User: A threonine in a loop of the bacterial UPF0235 protein VR67_13490 sits where both chains of my antibody Fv meet the target. What surrounds it?

Target: MLDIREDTGGVTIRVRVQPRASKNQLAGEMDGALKVRLAAPPVDGAANRSCCEFIAGLLGVAKTRVEIVHGHTGRNKTVRVAGITAVEARDRLKY

Starting Fv: VH: EVQLVQSGAEVKKPGSSVKVSCKASGGTFSDFVFSWVRQAPGQGLEWMGAIDTFFDKANYAQKFQGRVTITADESTSTAYMELSSLRSEDTAVYYCARDLGFGGNLVYWGQGTLVTVSS VL: NFMLTQPHSVSESPGKTVTISCTRSSGSITSEDVQWYQQRPGSAPTTVIYEDDKRPSGVPDRFSGSIDSSSNSASLTISGLKTEDEADYYCQSNDDSLDALVFGGGTKLTVL

Model: That is T73. Numbering is sequential along each chain, with H: and L: marking the binder's heavy and light chains and target residues left unprefixed. Every structure and change in binding here is a computed prediction, not an observation.

H:D99 rests against T73, while H:G103, H:G104, L:N94 and L:D99 hydrogen-bond to it. Nearby, H:F102 lies against nonpolar V17, P19 and A47, and acidic binder residues pair with R20, R49 and R75.

User: What happens with H:D31→E and L:D99→Q?

Model: The candidate ranks far worse, so the start remains the working design. H:D31 forms a salt bridge with R49, and L:D99 hydrogen-bonds to the backbone of G71, H72 and T73. Longer side chains may spoil that spacing, but the candidate cannot be placed reliably, and neither substitution can be blamed alone.

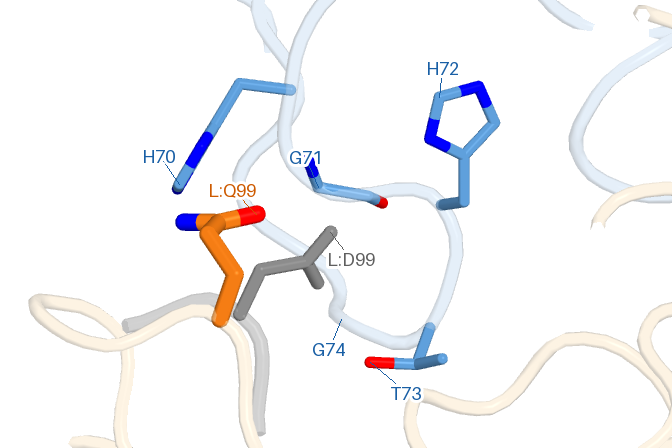
L:D99→Q overlaid on the earlier pose beside H70 to G74, with the old side chain gray, the new one orange and target residues blue. Each close-up shows one of several predicted models, with close polar atoms joined by dashes; only those that persist from model to model count as bonds in the text.

User: And H:D99→L with L:K54→Q?

Model: Predicted affinity rises, and both enter the working design. H:L99 keeps the contact with T73, while L:Q54 reaches R20, where lysine has no lasting contact. H:F102 and L:S31 gain backbone hydrogen bonds to R75 and N76, as H:G101 and H:G103 lose theirs to K77 and T73. Leucine may be easier to bury than aspartate, and glutamine may ease repulsion near R20, but their effects cannot be separated.

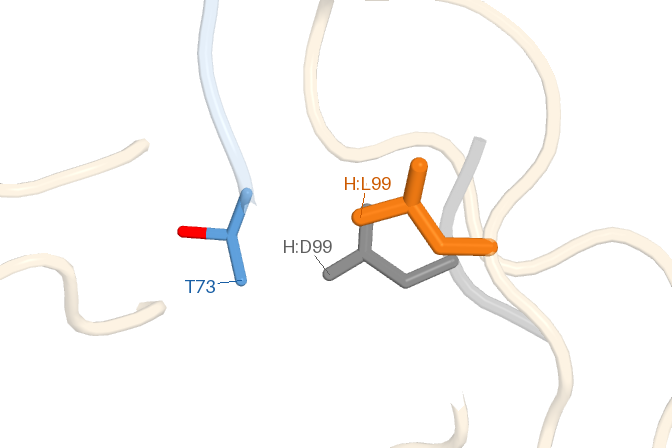
H:D99→L beside T73.

User: What does L:S31→D do?

Model: The ranking is essentially unchanged, so serine stays. Either residue hydrogen-bonds to R16 and N76 through its backbone, which probably explains why the side chain matters little.

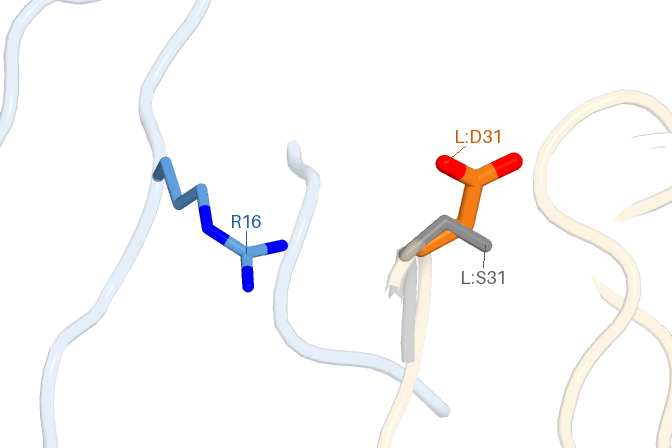
L:S31→D beside R16.

User: How about L:T30→A, L:Q54→K and L:L101→A?

Model: Together they are predicted to weaken binding greatly and are dropped. In the working design, L:T30 grazes R16, L:Q54 lies against R20 and L:L101 brushes T73. Restoring a positive charge near R20 and trimming the others could each cost something, but no dependable arrangement emerges to show which does.

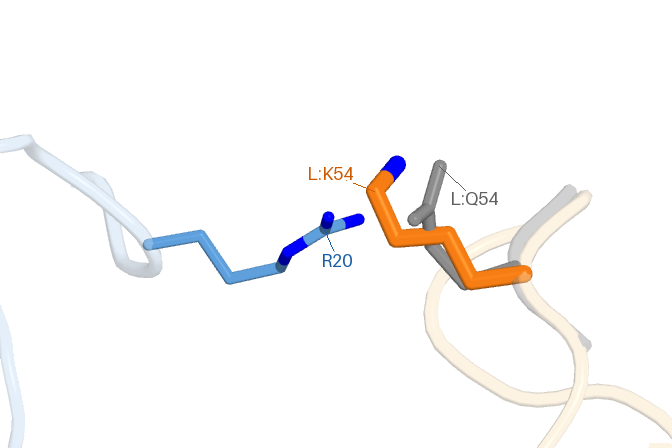
L:Q54→K beside R20.

User: What about H:V33→I?

Model: Predicted affinity holds about level, and the working design keeps valine. Valine skims N48, H72 and T73, while isoleucine skims just N48 and H72. L:D99 gains a hydrogen bond to H72 but loses contact with H70. The extra carbon seems tolerated without adding much.

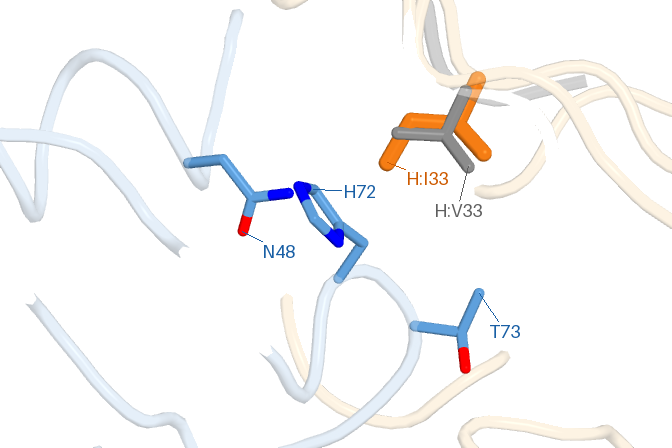
H:V33→I near N48, H72 and T73.

User: And H:V33→I together with H:K57→T and H:L100→Y?

Model: This candidate ranks better and becomes the working design. Where H:L100 only grazes G45, tyrosine lies against P41 and V43 and hydrogen-bonds to the P41 backbone. H:T57 keeps lysine's contact with H72, H:I33 still touches lightly, and L:D99 again gains a bond to H72. Aromatic rings suit proline surfaces, so tyrosine is a plausible contributor, though it is not isolated here.

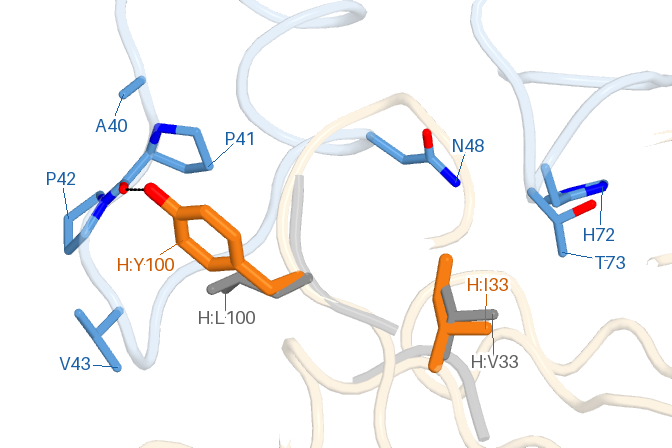
H:L100→Y and H:V33→I with P41, V43, N48, H72 and T73.

User: What follows from H:D31→I and H:I33→S?

Model: Predicted affinity falls sharply, and neither is kept. H:D31 sits against G45 and A46 and pairs with R49, a salt bridge isoleucine cannot make. Serine offers less surface toward N48, H72 and T73. Both explanations are inferences, since the candidate's position on the target is uncertain.

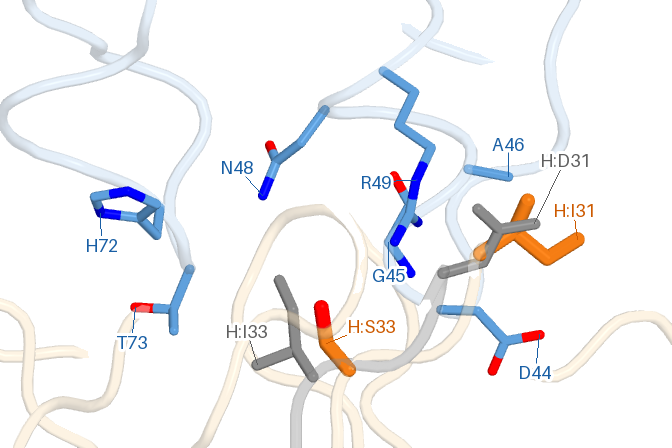
H:D31→I and H:I33→S near G45, A46, N48, R49 and H72.

User: What does H:N105→S do?

Model: It is predicted to strengthen binding and is carried forward. Neither asparagine nor serine touches the target consistently, although L:L101 now settles against T73. The smaller residue may let neighboring loops adjust, but direct contacts do not explain the gain.

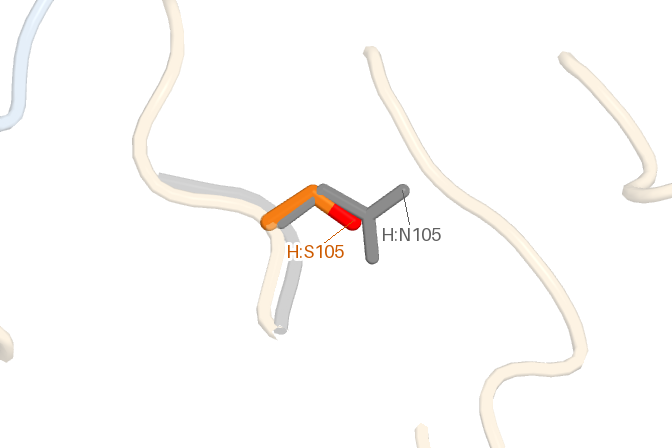
H:N105→S, with no target residue close enough to draw.

User: How do L:E51→F and L:D99→M fare?

Model: They rank far worse, leaving the working design unchanged. L:E51 touches P19 and forms a salt bridge with R20, while L:D99 holds the backbone from G71 to T73. Nonpolar side chains presumably cannot replace those polar interactions, although no trustworthy complex is available to confirm it.

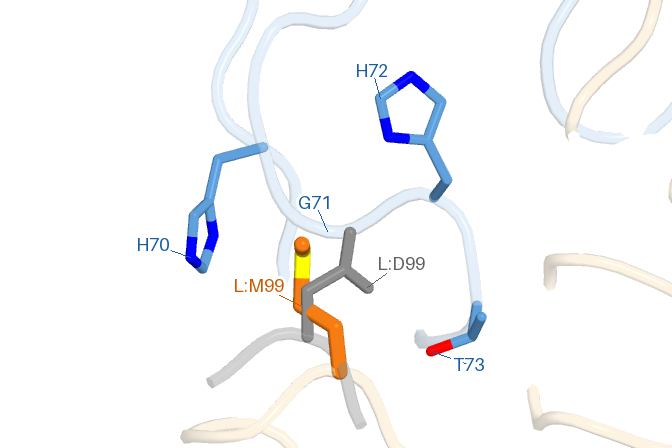
L:D99→M beside H70, G71, H72 and T73.

User: And H:F102→M?

Model: Predicted affinity falls steeply, so phenylalanine stays. H:F102 fits against V17, L38, P41 and A47, and its backbone bonds to that of R75. Methionine reaches much the same patch, trading P41 for P19, but lacks the R75 bond. H:Y100 also loses its hold on P41, and H:R98 its bond to G45. The rigid ring may therefore brace the whole heavy-chain CDR3 loop in a way a flexible chain cannot.

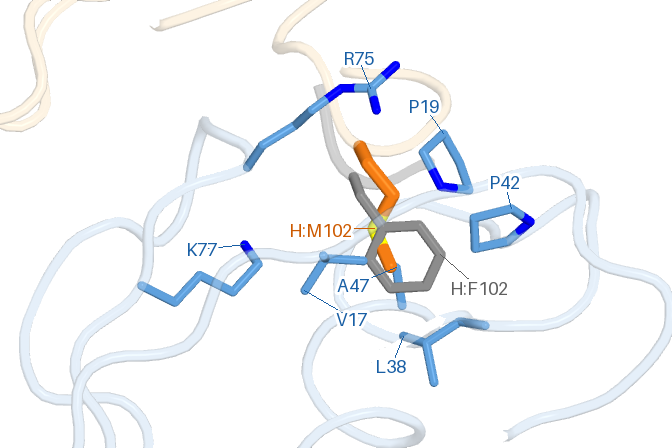
H:F102→M among V17, P19, L38, A47 and R75.

User: What about H:G101→I, H:Y108→F and L:L101→S?

Model: The combination ranks far worse and is set aside. Beforehand, H:G101 lightly touches P41 and A47, H:Y108 brushes V43, and L:L101 rests on T73. Isoleucine might crowd the loop and serine might uncover T73, but the binding geometry is too uncertain to assign a cause.

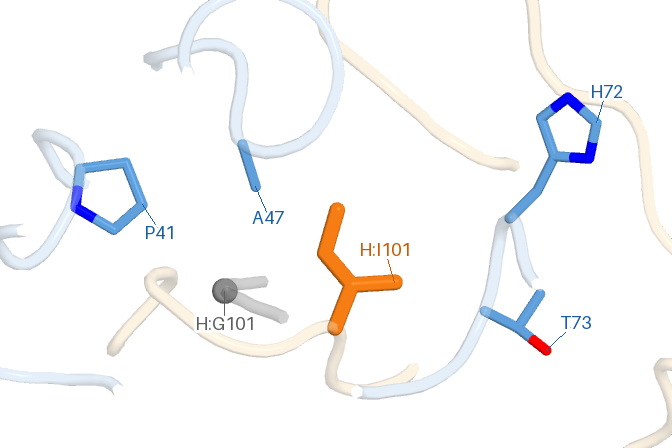
H:G101→I overlaid on the earlier pose, near P41, A47, H72 and T73.

User: What comes of H:F102→H, L:E51→I and L:D99→G?

Model: These are predicted to weaken binding severely, and none is retained. They put a more polar ring at the position facing V17 and L38, remove the charge paired with R20, and delete the side chain holding G71 to T73. Any could matter, and the new contacts cannot be read with confidence.

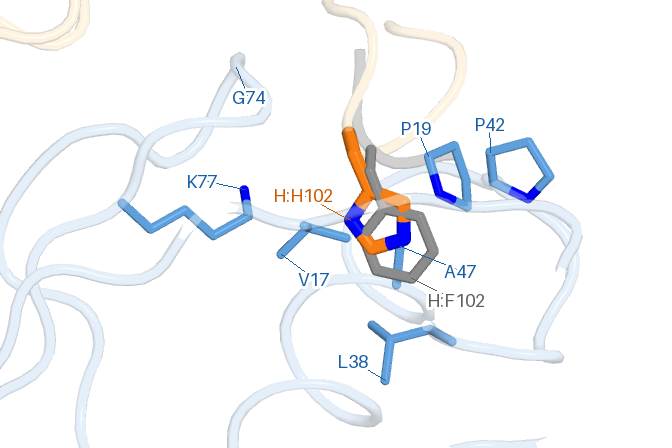
H:F102→H near V17, P19, L38 and A47.

User: And H:F55→A with L:S31→I?

Model: The candidate ranks about the same and is not adopted. Alanine gives up the ring's packing against C52, E67 and I68, merely grazing I68 and H72. However, H:F54 picks up N48 and C52, which may compensate. L:I31 preserves the backbone bonds to R16 and N76. Elsewhere, L:N94 gains packing against T73 and L:D96 loses its bond to N76.

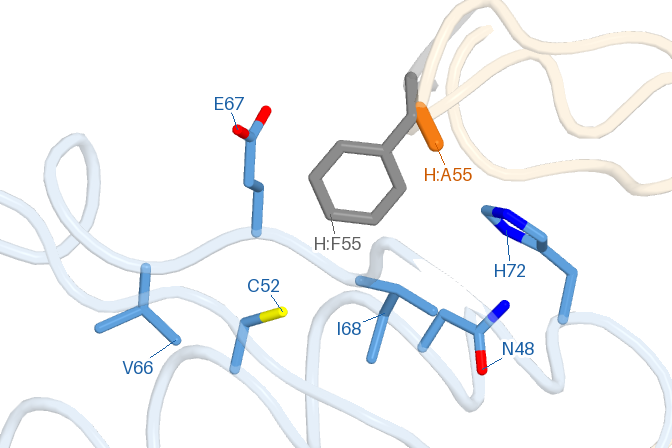
H:F55→A near C52, E67, I68 and H72.

User: What does L:E32→S do?

Model: It ranks far worse, so glutamate stays. L:E32 lies along G74 and R75 and hydrogen-bonds to N76 and the backbone of R75 and N76. Serine makes no lasting contact, probably because it is too short to reach.

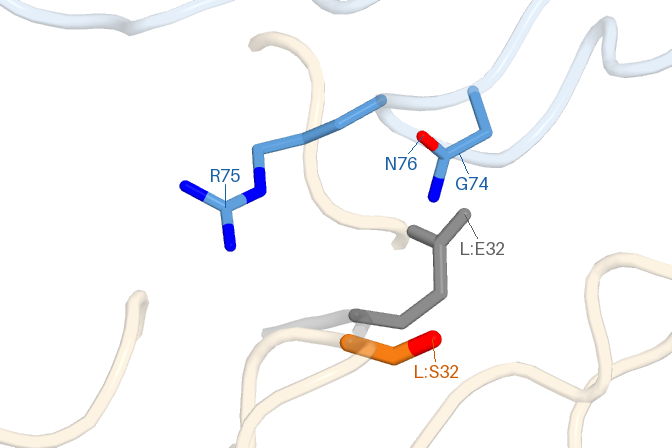
L:E32→S beside G74, R75 and N76.

User: How about H:Y100→F?

Model: Predicted affinity falls, and tyrosine is kept. Without the hydroxyl, the bond to the P41 backbone disappears, and the ring meets D44 instead of P41 and V43. H:R98 exchanges its G45 bond for a salt bridge with D44. The hydroxyl appears to hold the ring in place.

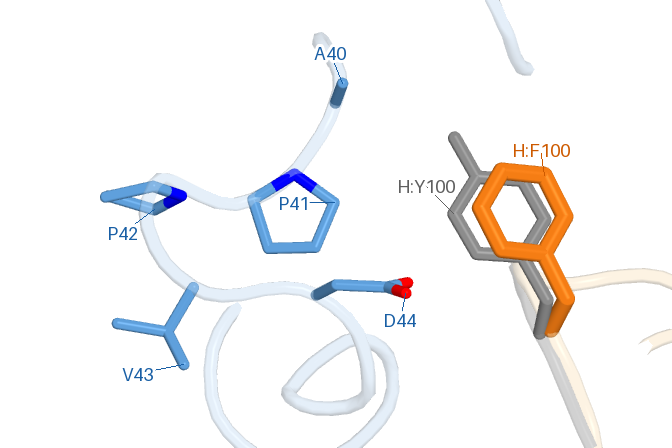
H:Y100→F near P41, V43 and D44.

User: Which design comes out best, and what does this target want from a binder?

Model: The best carries H:V33→I, H:K57→T, H:D99→L, H:L100→Y, H:N105→S and L:K54→Q. It ranks far better than the start, and its interface is predicted with moderate confidence.

Its sequence: VH: EVQLVQSGAEVKKPGSSVKVSCKASGGTFSDFIFSWVRQAPGQGLEWMGAIDTFFDTANYAQKFQGRVTITADESTSTAYMELSSLRSEDTAVYYCARLYGFGGSLVYWGQGTLVTVSS VL: NFMLTQPHSVSESPGKTVTISCTRSSGSITSEDVQWYQQRPGSAPTTVIYEDDQRPSGVPDRFSGSIDSSSNSASLTISGLKTEDEADYYCQSNDDSLDALVFGGGTKLTVL

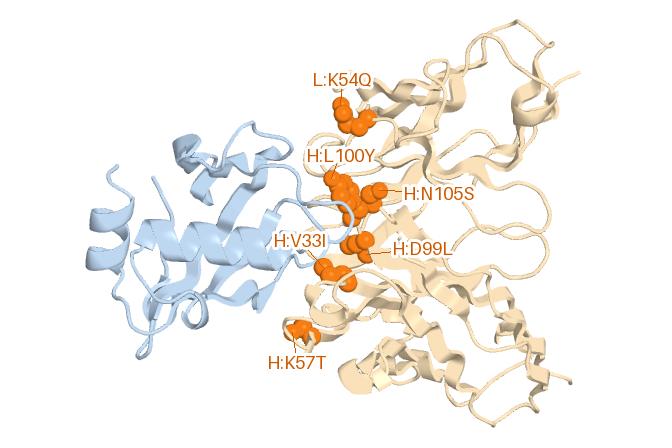
The whole final complex, with the target pale blue, the binder pale orange and side chains that differ from the start as orange spheres.

The predictions favor phenylalanine at H:102 against V17, L38, P41 and A47, tyrosine at H:100 to bond with the P41 backbone, and glutamate at L:32 to reach G74 through N76. Single substitutions support each, along with serine at H:105, away from direct contact.

They also favor keeping the acids L:D99 at the T73 loop, H:D31 at R49 and L:E51 at R20, with leucines at H:99 and L:101 around T73 and neutral glutamine at L:54. That evidence is less direct because it comes from combined substitutions. L:31 and H:55 appear more tolerant, and H:33 accepts valine or isoleucine.

The predictions argue against removing or lengthening those acids, shortening L:E32, replacing the H:F102 ring with a flexible chain, or dropping the H:Y100 hydroxyl. More tentatively, they discourage bulk at H:G101 and a positive charge beside R20.